# Minibinder variants against a Listeria protein-tyrosine-phosphatase

The target was a protein-tyrosine-phosphatase from Listeria.

Target sequence: MIHVLFVCLGNICRSPMAEGLFKKAVADSGLENKIQVDSAATGTWNLGNAPHEGTQRVLAKHGIDFSEMRARKITQADFTENDYVIGMDAENMADLESFDQGEATVKSLMSFVPDKQEASVPDPYYTGNFDETERLVSEGCHYLLETIKKDYQL

Starting binder sequence: QSVRELFYKFLKEGNLDYFFDARMALYHAVRMADREGKRKLLKEIKALAEEAAETAKEPGYSERMRKHIERFHEFLLRTAKYIEEKLRQ

Backbone model:
Amino acid sequence: MIHVLFVCLGNICRSPMAEGLFKKAVADSGLENKIQVDSAATGTWNLGNAPHEGTQRVLAKHGIDFSEMRARKITQADFTENDYVIGMDAENMADLESFDQGEATVKSLMSFVPDKQEASVPDPYYTGNFDETERLVSEGCHYLLETIKKDYQL
Amino acid sequence: QSVRELFYKFLKEGNLDYFFDARMALYHAVRMADREGKRKLLKEIKALAEEAAETAKEPGYSERMRKHIERFHEFLLRTAKYIEEKLRQ
Repeated sequence: MIHVLFVCLGNICRSPMAEGLFKKAVADSGLENKIQVDSAATGTWNLGNAPHEGTQRVLAKHGIDFSEMRARKITQADFTENDYVIGMDAENMADLESFDQGEATVKSLMSFVPDKQEASVPDPYYTGNFDETERLVSEGCHYLLETIKKDYQL
Repeated sequence: QSVRELFYKFLKEGNLDYFFDARMALYHAVRMADREGKRKLLKEIKALAEEAAETAKEPGYSERMRKHIERFHEFLLRTAKYIEEKLRQ
């Protein structure tokens, strides 16, 4: 079982959107029995909260069930329990450096995209633009899945 | 809790949760502020950025703590620039 964790500061906008969209991409590829997906926050502000309404609209548009999603705190154990720990921007990546990363692959989501390795996923909590975030997250999730399929010969 | 309170708790206790939450508190304050609130917040952010810059030079912080103080200073400067840009619109 391959474990993928998406991380952002609050775990209500970007990382639950990535969790949902990536789960859908995994299922659409017939890999739901090989890849598990979760998300977590570096901060504590939103712990226990459901995804932001903007993220809920994106997920609902794609027919993705978010009823069980709740913001949770990242822990040191996440780096032993996950094969991939994926941040959304440079600040997330710097935050993740404060952990012992072990053998986990710790990279930004856009680093998987050939022409956008230096790009960040914008925080729609700040920008208000959930459509732009959705577009970038969907693209990043596509290439992440392709990388995982290659790495594990799926 | 306010951005300033969370930052100084981070300095006192070394607990990274206060550092993370201070950034979230600033995002929230900027989003909730109207135009007059943004002007007030900008002044407060610039003052806190100067404090963070001076704090980063103080002896006695570990390299890890100093790195986070510098990151917070940079975050405050980026936020100030964003607010200035919004106030010109």

All structures and binding outcomes described here were computed, and none was measured.

## The interface rim and the target's Asp95 patch

The first mutant carried phenylalanine in place of binder Leu16, a helix 2 residue that only grazed target Ser98. Predicted engagement of the target waned, so the starting design remained the incumbent, the best design so far. The mutant could not be placed reliably on the target. A rigid aromatic ring may have fitted this edge less easily than leucine, though so light a contact explained little.

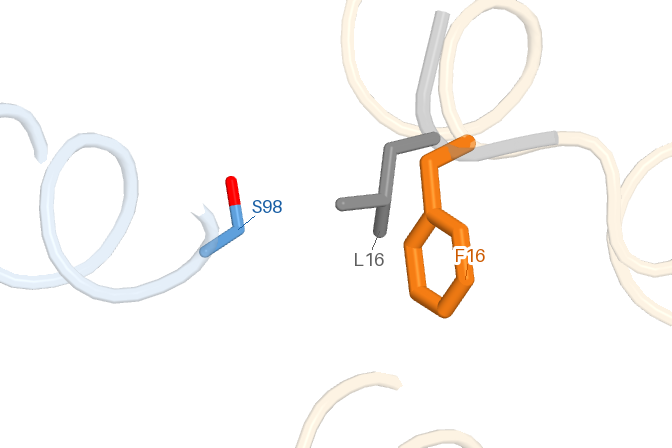
Phenylalanine in place of Leu16 near target Ser98, with the old side chain gray, the new one orange and the target blue. Dashes in these pictures mark polar contacts in a single prediction; the text goes by what most predictions agree on, which may be fewer bonds.

Lysine in place of Val30 changed a helix 2 residue of the binder that rested against target Tyr126. By the prediction, this probably impaired binding severely, and valine stayed. No dependable model of the complex emerged. The likely cause was the exchange of a compact nonpolar group, well suited to an aromatic ring, for a long chain whose charge needs water.

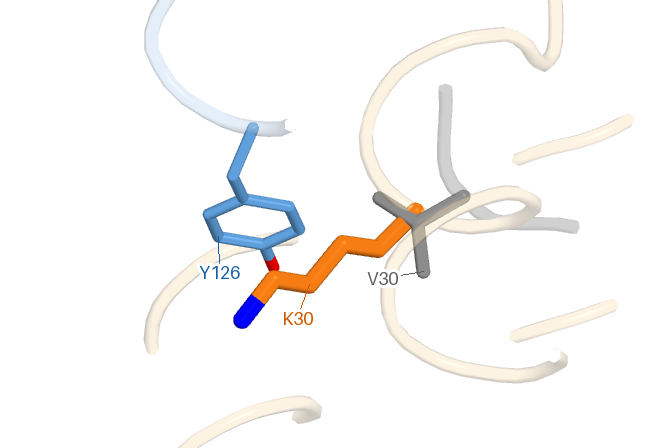
Lysine in place of Val30, overlaid on the earlier design's pose beside target Tyr126.

The next mutant had glutamate in place of binder Phe20, whose ring reached from helix 2 to target Thr42 and Asp95. The bottom line was much poorer predicted binding, and the replacement was dropped. The bound arrangement became uncertain. Glutamate gave up a broad packing surface and would have brought a negative charge close to Asp95, and either effect could have contributed.

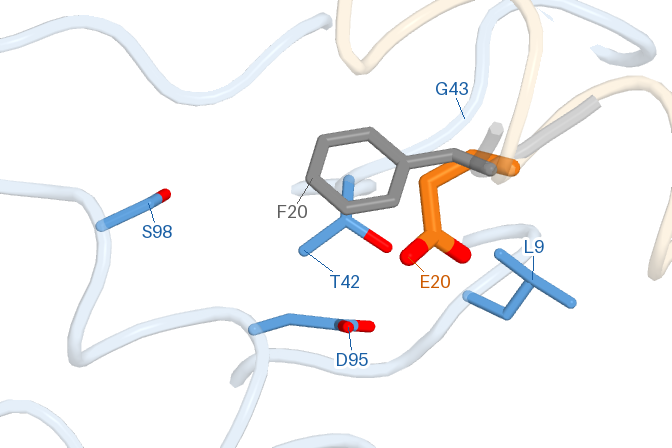
Glutamate in place of Phe20, laid onto the earlier design's pose among target Leu9, Thr42, Gly43, Asp95 and Ser98.

On binder helix 1, lysine in place of Leu6 altered a residue in marginal contact with target Trp45. Introduced into this binder, it was a predicted setback for binding and was not kept. The modelling did not settle on a trustworthy complex. Leucine may have mattered more for packing the binder's own helices than for touching the target, but the contacts left that open.

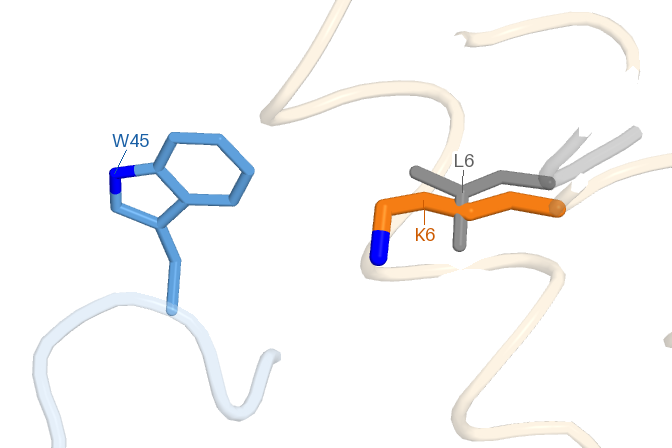
Lysine in place of Leu6, shown with target Trp45.

Lysine in place of Arg71 preserved a positive charge on binder helix 4. The arginine had formed a salt bridge with target Asp95, lain against Ala94 and hydrogen-bonded to the backbone of Glu91. Computed engagement of the target waned sharply, and the incumbent stood. The mutant had no convincing bound position. Charge alone was apparently insufficient, perhaps because arginine's flat guanidinium group can reach several partners at once in a way that lysine's amine cannot.

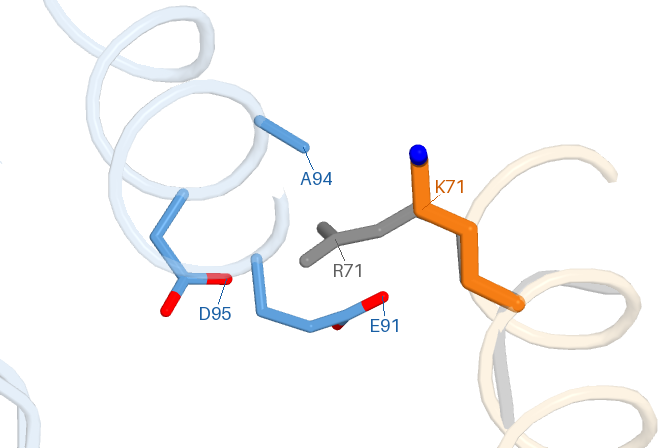
Lysine in place of Arg71, superimposed on the earlier design's pose with target Glu91, Ala94 and Asp95.

## Helix 2 against the target's loops

Leucine in place of binder Tyr27 removed a helix 2 ring that lay against target Leu9, Tyr125 and Tyr126. According to the model, this probably improved binding, and the mutant became the incumbent. Leucine kept the contacts with both tyrosines and let go of Leu9, while binder Phe20 gained a contact with target Gly43. A slimmer, wholly nonpolar side chain may have let the helix settle more comfortably against the loops.

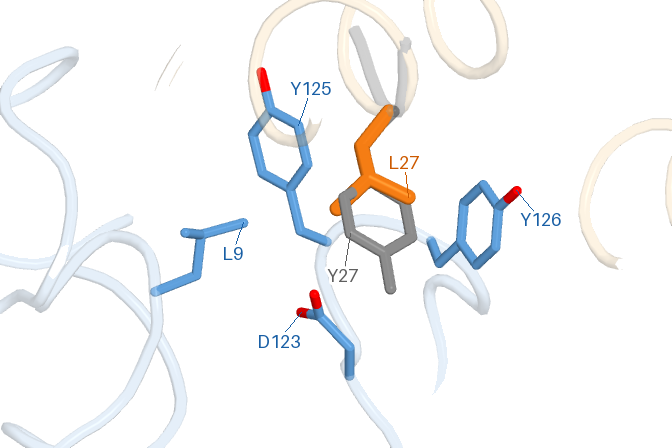
Leucine in place of Tyr27, with target Leu9, Asp123, Tyr125 and Tyr126.

One turn along the helix, leucine was put in place of binder Arg31, which in the incumbent leaned on target Tyr125. The net result was poorer predicted binding, so the replacement was set aside. Leucine still touched Tyr125, and binder His68 gained a hydrogen bond to target Ser98. However, binder Phe20 lost target Gly43, and binder Asp21 lost a hydrogen bond to the backbone of target Trp45. The branched side chain may have nudged the helix out of its preferred seat.

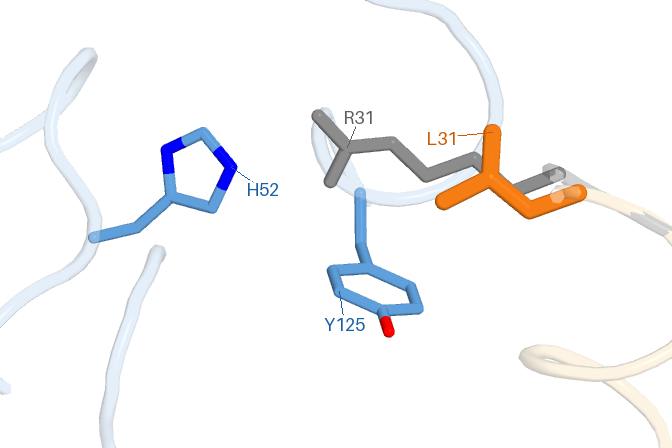
Leucine in place of Arg31, near target His52 and Tyr125.

Methionine in place of Leu27 revisited the binder position that contacted target Tyr125 and Tyr126. In this binder it was a neutral change for predicted binding, and leucine was carried forward. Methionine touched Tyr126 but not Tyr125. The position seemed to accept either medium-sized nonpolar side chain, without needing a direct contact with Tyr125.

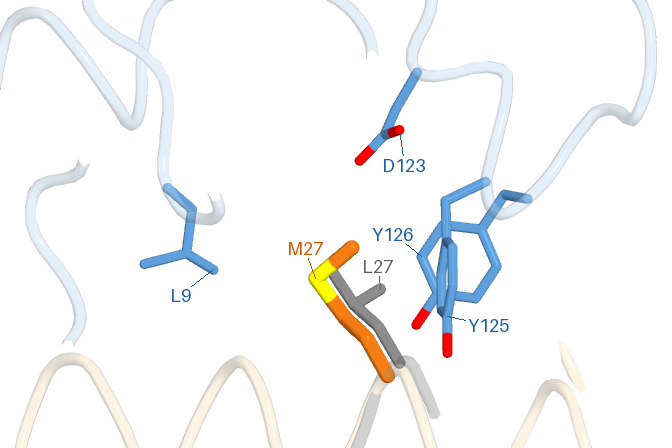
Methionine in place of Leu27, among target Leu9, Asp123, Tyr125 and Tyr126.

Near the start of helix 2, alanine in place of binder Asp17 trimmed a side chain that touched target Thr44 and formed a salt bridge with Lys73. Modelled engagement of the target fell steeply, and aspartate was retained. No reliable docking was obtained for the mutant. A methyl group cannot pair with lysine, so this end of the helix had presumably lost an electrostatic anchor.

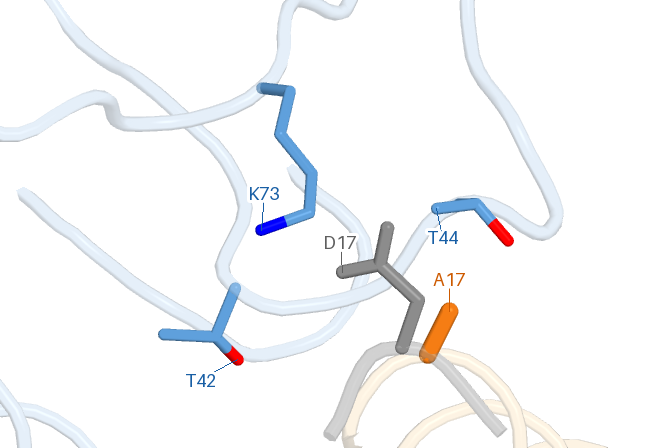
Alanine in place of Asp17, with target Thr42, Thr44 and Lys73.

Another mutant carried alanine in place of Arg31, the binder residue lying against target Tyr125. In the prediction this probably improved binding by a wide margin, and it joined Leu27 in a new incumbent. Despite its size, alanine contacted both Tyr125 and Tyr126. Since leucine had also removed the charge and fared worse, smallness was the likelier advantage, allowing the helix to approach the rings closely. Alanine's preference for helices may have helped too.

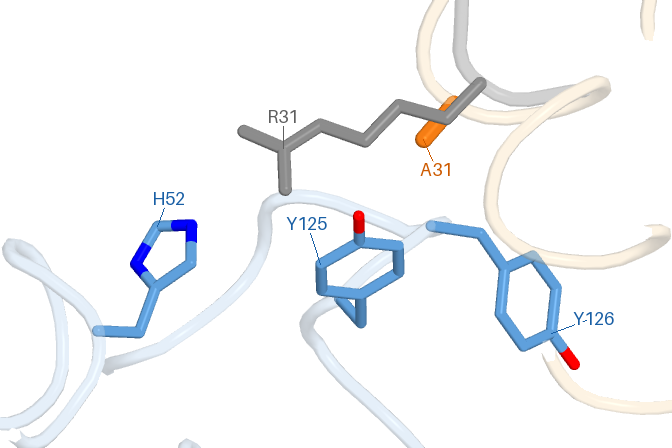
Alanine in place of Arg31, with target His52, Tyr125 and Tyr126.

## Helix 4 and the target's tyrosine pair

Glutamate in place of Arg78 reversed the charge of a binder helix 4 residue that formed a salt bridge with target Glu91. The bottom line was poorer computed binding, and the incumbent was unchanged. The new carboxylate sat close to that of Glu91, so an attraction had most likely turned into a repulsion.

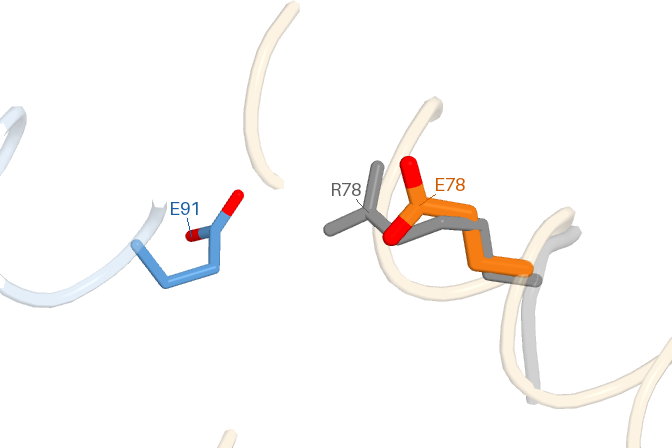
Glutamate in place of Arg78, beside target Glu91.

Phenylalanine in place of binder Tyr82 took the hydroxyl off a helix 4 ring that rested on target Tyr126. Introduced here, it was predicted to be neutral for binding, and tyrosine stayed. Phenylalanine maintained the Tyr126 contact and also reached target Thr127. This suggested that the ring supplied whatever the position contributed, with little owed to the hydroxyl.

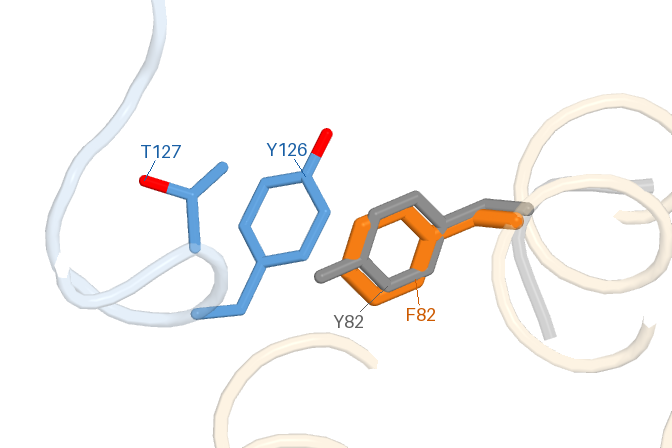
Phenylalanine in place of Tyr82, next to target Tyr126 and Thr127.

On helix 2, tyrosine in place of binder His28 enlarged a residue that nestled against target Trp45 and Tyr125 and hydrogen-bonded to the latter. Predicted engagement of the target waned greatly, and histidine was kept. Tyrosine still touched both rings but lacked the hydrogen bond. Contacts around target Tyr126 also shifted: binder Ala31 lost it, binder Thr79 reached it, and binder Tyr82 hydrogen-bonded to its backbone. Histidine appeared to offer a combination of compact size and well-placed polar nitrogen that the longer ring could not match.

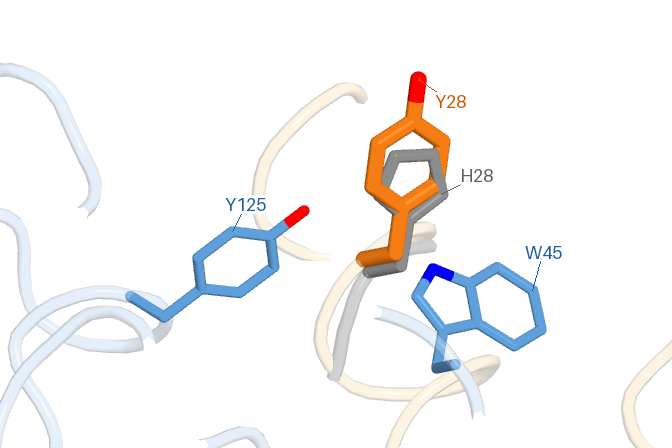
Tyrosine in place of His28, with target Trp45 and Tyr125.

Isoleucine in place of Thr79 changed a binder helix 4 residue that had no consistent contact with the target. The modelling indicated that this probably improved binding, and the mutant, still carrying Leu27 and Ala31, became the incumbent. Isoleucine lay against target Tyr126. Branched like threonine but larger and nonpolar, it plausibly extended the hydrophobic surface that binder Leu27, Val30, Ala31 and Tyr82 already presented to that ring.

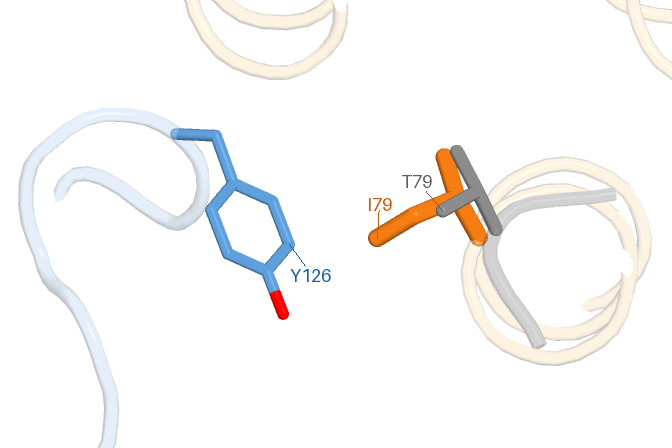
Isoleucine in place of Thr79, beside target Tyr126.

## Polar contacts at target Thr44, Lys73 and Glu91

Proline was put in place of binder Asp17, the helix 2 residue that touched target Thr44 and paired with Lys73. The upshot was far poorer predicted binding, and the replacement was discarded. Proline made no lasting contact with the target. It may also have strained the helix, but alanine had likewise fared badly, so loss of the carboxylate was the simplest explanation for both mutants.

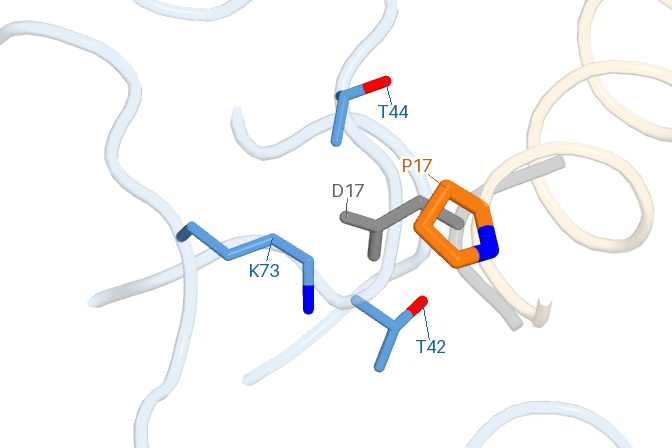
Proline in place of Asp17, near target Thr42, Thr44 and Lys73.

Lysine in place of Arg78 exchanged one basic residue for another where binder helix 4 formed a salt bridge with target Glu91. In this binder the change was neutral for modelled binding, and the incumbent kept arginine. Lysine lost the bridge and merely brushed target Tyr126, while binder Phe75 came into contact with Glu91. Taken with the glutamate mutant, this suggested that a compatible charge mattered more than the particular bridge, although the new Phe75 contact may have compensated.

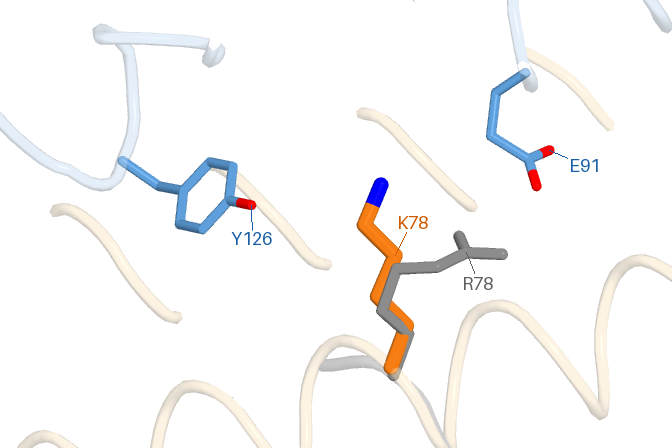
Lysine in place of Arg78, with target Glu91 and Tyr126.

Leucine in place of binder Asp21 put a nonpolar side chain of similar shape on helix 2. The aspartate had sat against target Thr44, hydrogen-bonding to its side chain and to the backbone of both Thr44 and Trp45. Expected engagement of the target waned, and the incumbent held. Leucine rested on Trp45 but made none of those bonds, and binder Asp17 lost both its Thr44 contact and its salt bridge with target Lys73. Asp21 therefore seemed to hold the helix against this loop in a way that also positioned Asp17.

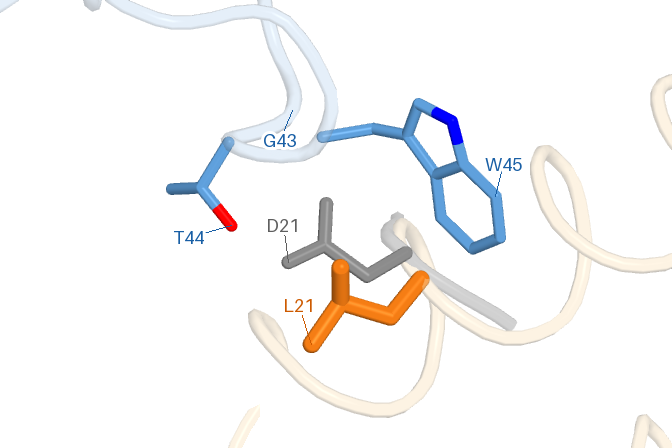
Leucine in place of Asp21, alongside target Gly43, Thr44 and Trp45.

## The interface as a whole

The best design combined leucine in place of Tyr27, alanine in place of Arg31 and isoleucine in place of Thr79. Its predicted binding was far better than that of the starting design, and its interface was modelled with confidence.

Final binder sequence: QSVRELFYKFLKEGNLDYFFDARMALLHAVAMADREGKRKLLKEIKALAEEAAETAKEPGYSERMRKHIERFHEFLLRIAKYIEEKLRQ

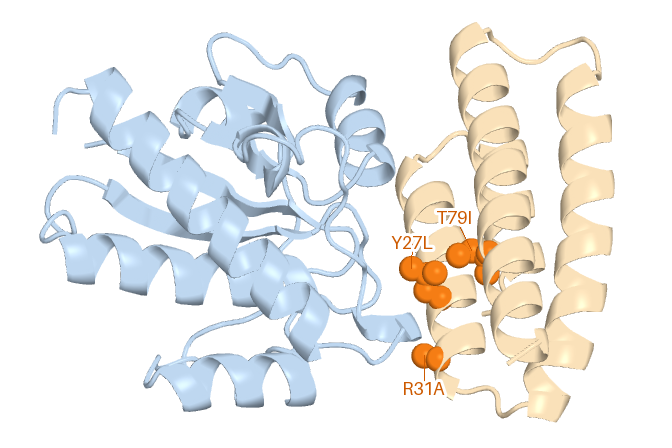
The whole final complex, with the target pale blue, the binder pale orange and the side chains that differ from the start as orange spheres.

The predictions favored a close-fitting nonpolar surface around target Tyr125 and Tyr126, where all the retained replacements lay. On the binder, that meant leucine or methionine at position 27, valine at 30, a small alanine at 31, isoleucine at 79, and tyrosine or phenylalanine at 82. Beside them, histidine was preferred at 28, where it both packed and hydrogen-bonded. Binder Met24 and Ala25 covered target Trp45, but neither was varied.

Around that surface, the predictions favored specific polar partners. Binder aspartates at 17 and 21 suited target Lys73 and the Thr44 loop. The acidic patch of target Glu91 and Asp95 was best met by arginine at binder position 71, with either arginine or lysine at 78. Binder Arg23 also bridged to that patch but went untested, while the ring of binder Phe20 spanned the gap from target Thr42 to Asp95.

The changes to avoid, on these predictions, were acidic residues at binder positions 20 and 78, lysine at 6, 30 or 71, and extra bulk at 16, 27, 28 or 31. Nonpolar replacements for the aspartates at 17 and 21 were also disfavored, even where the new side chain found a packing contact of its own.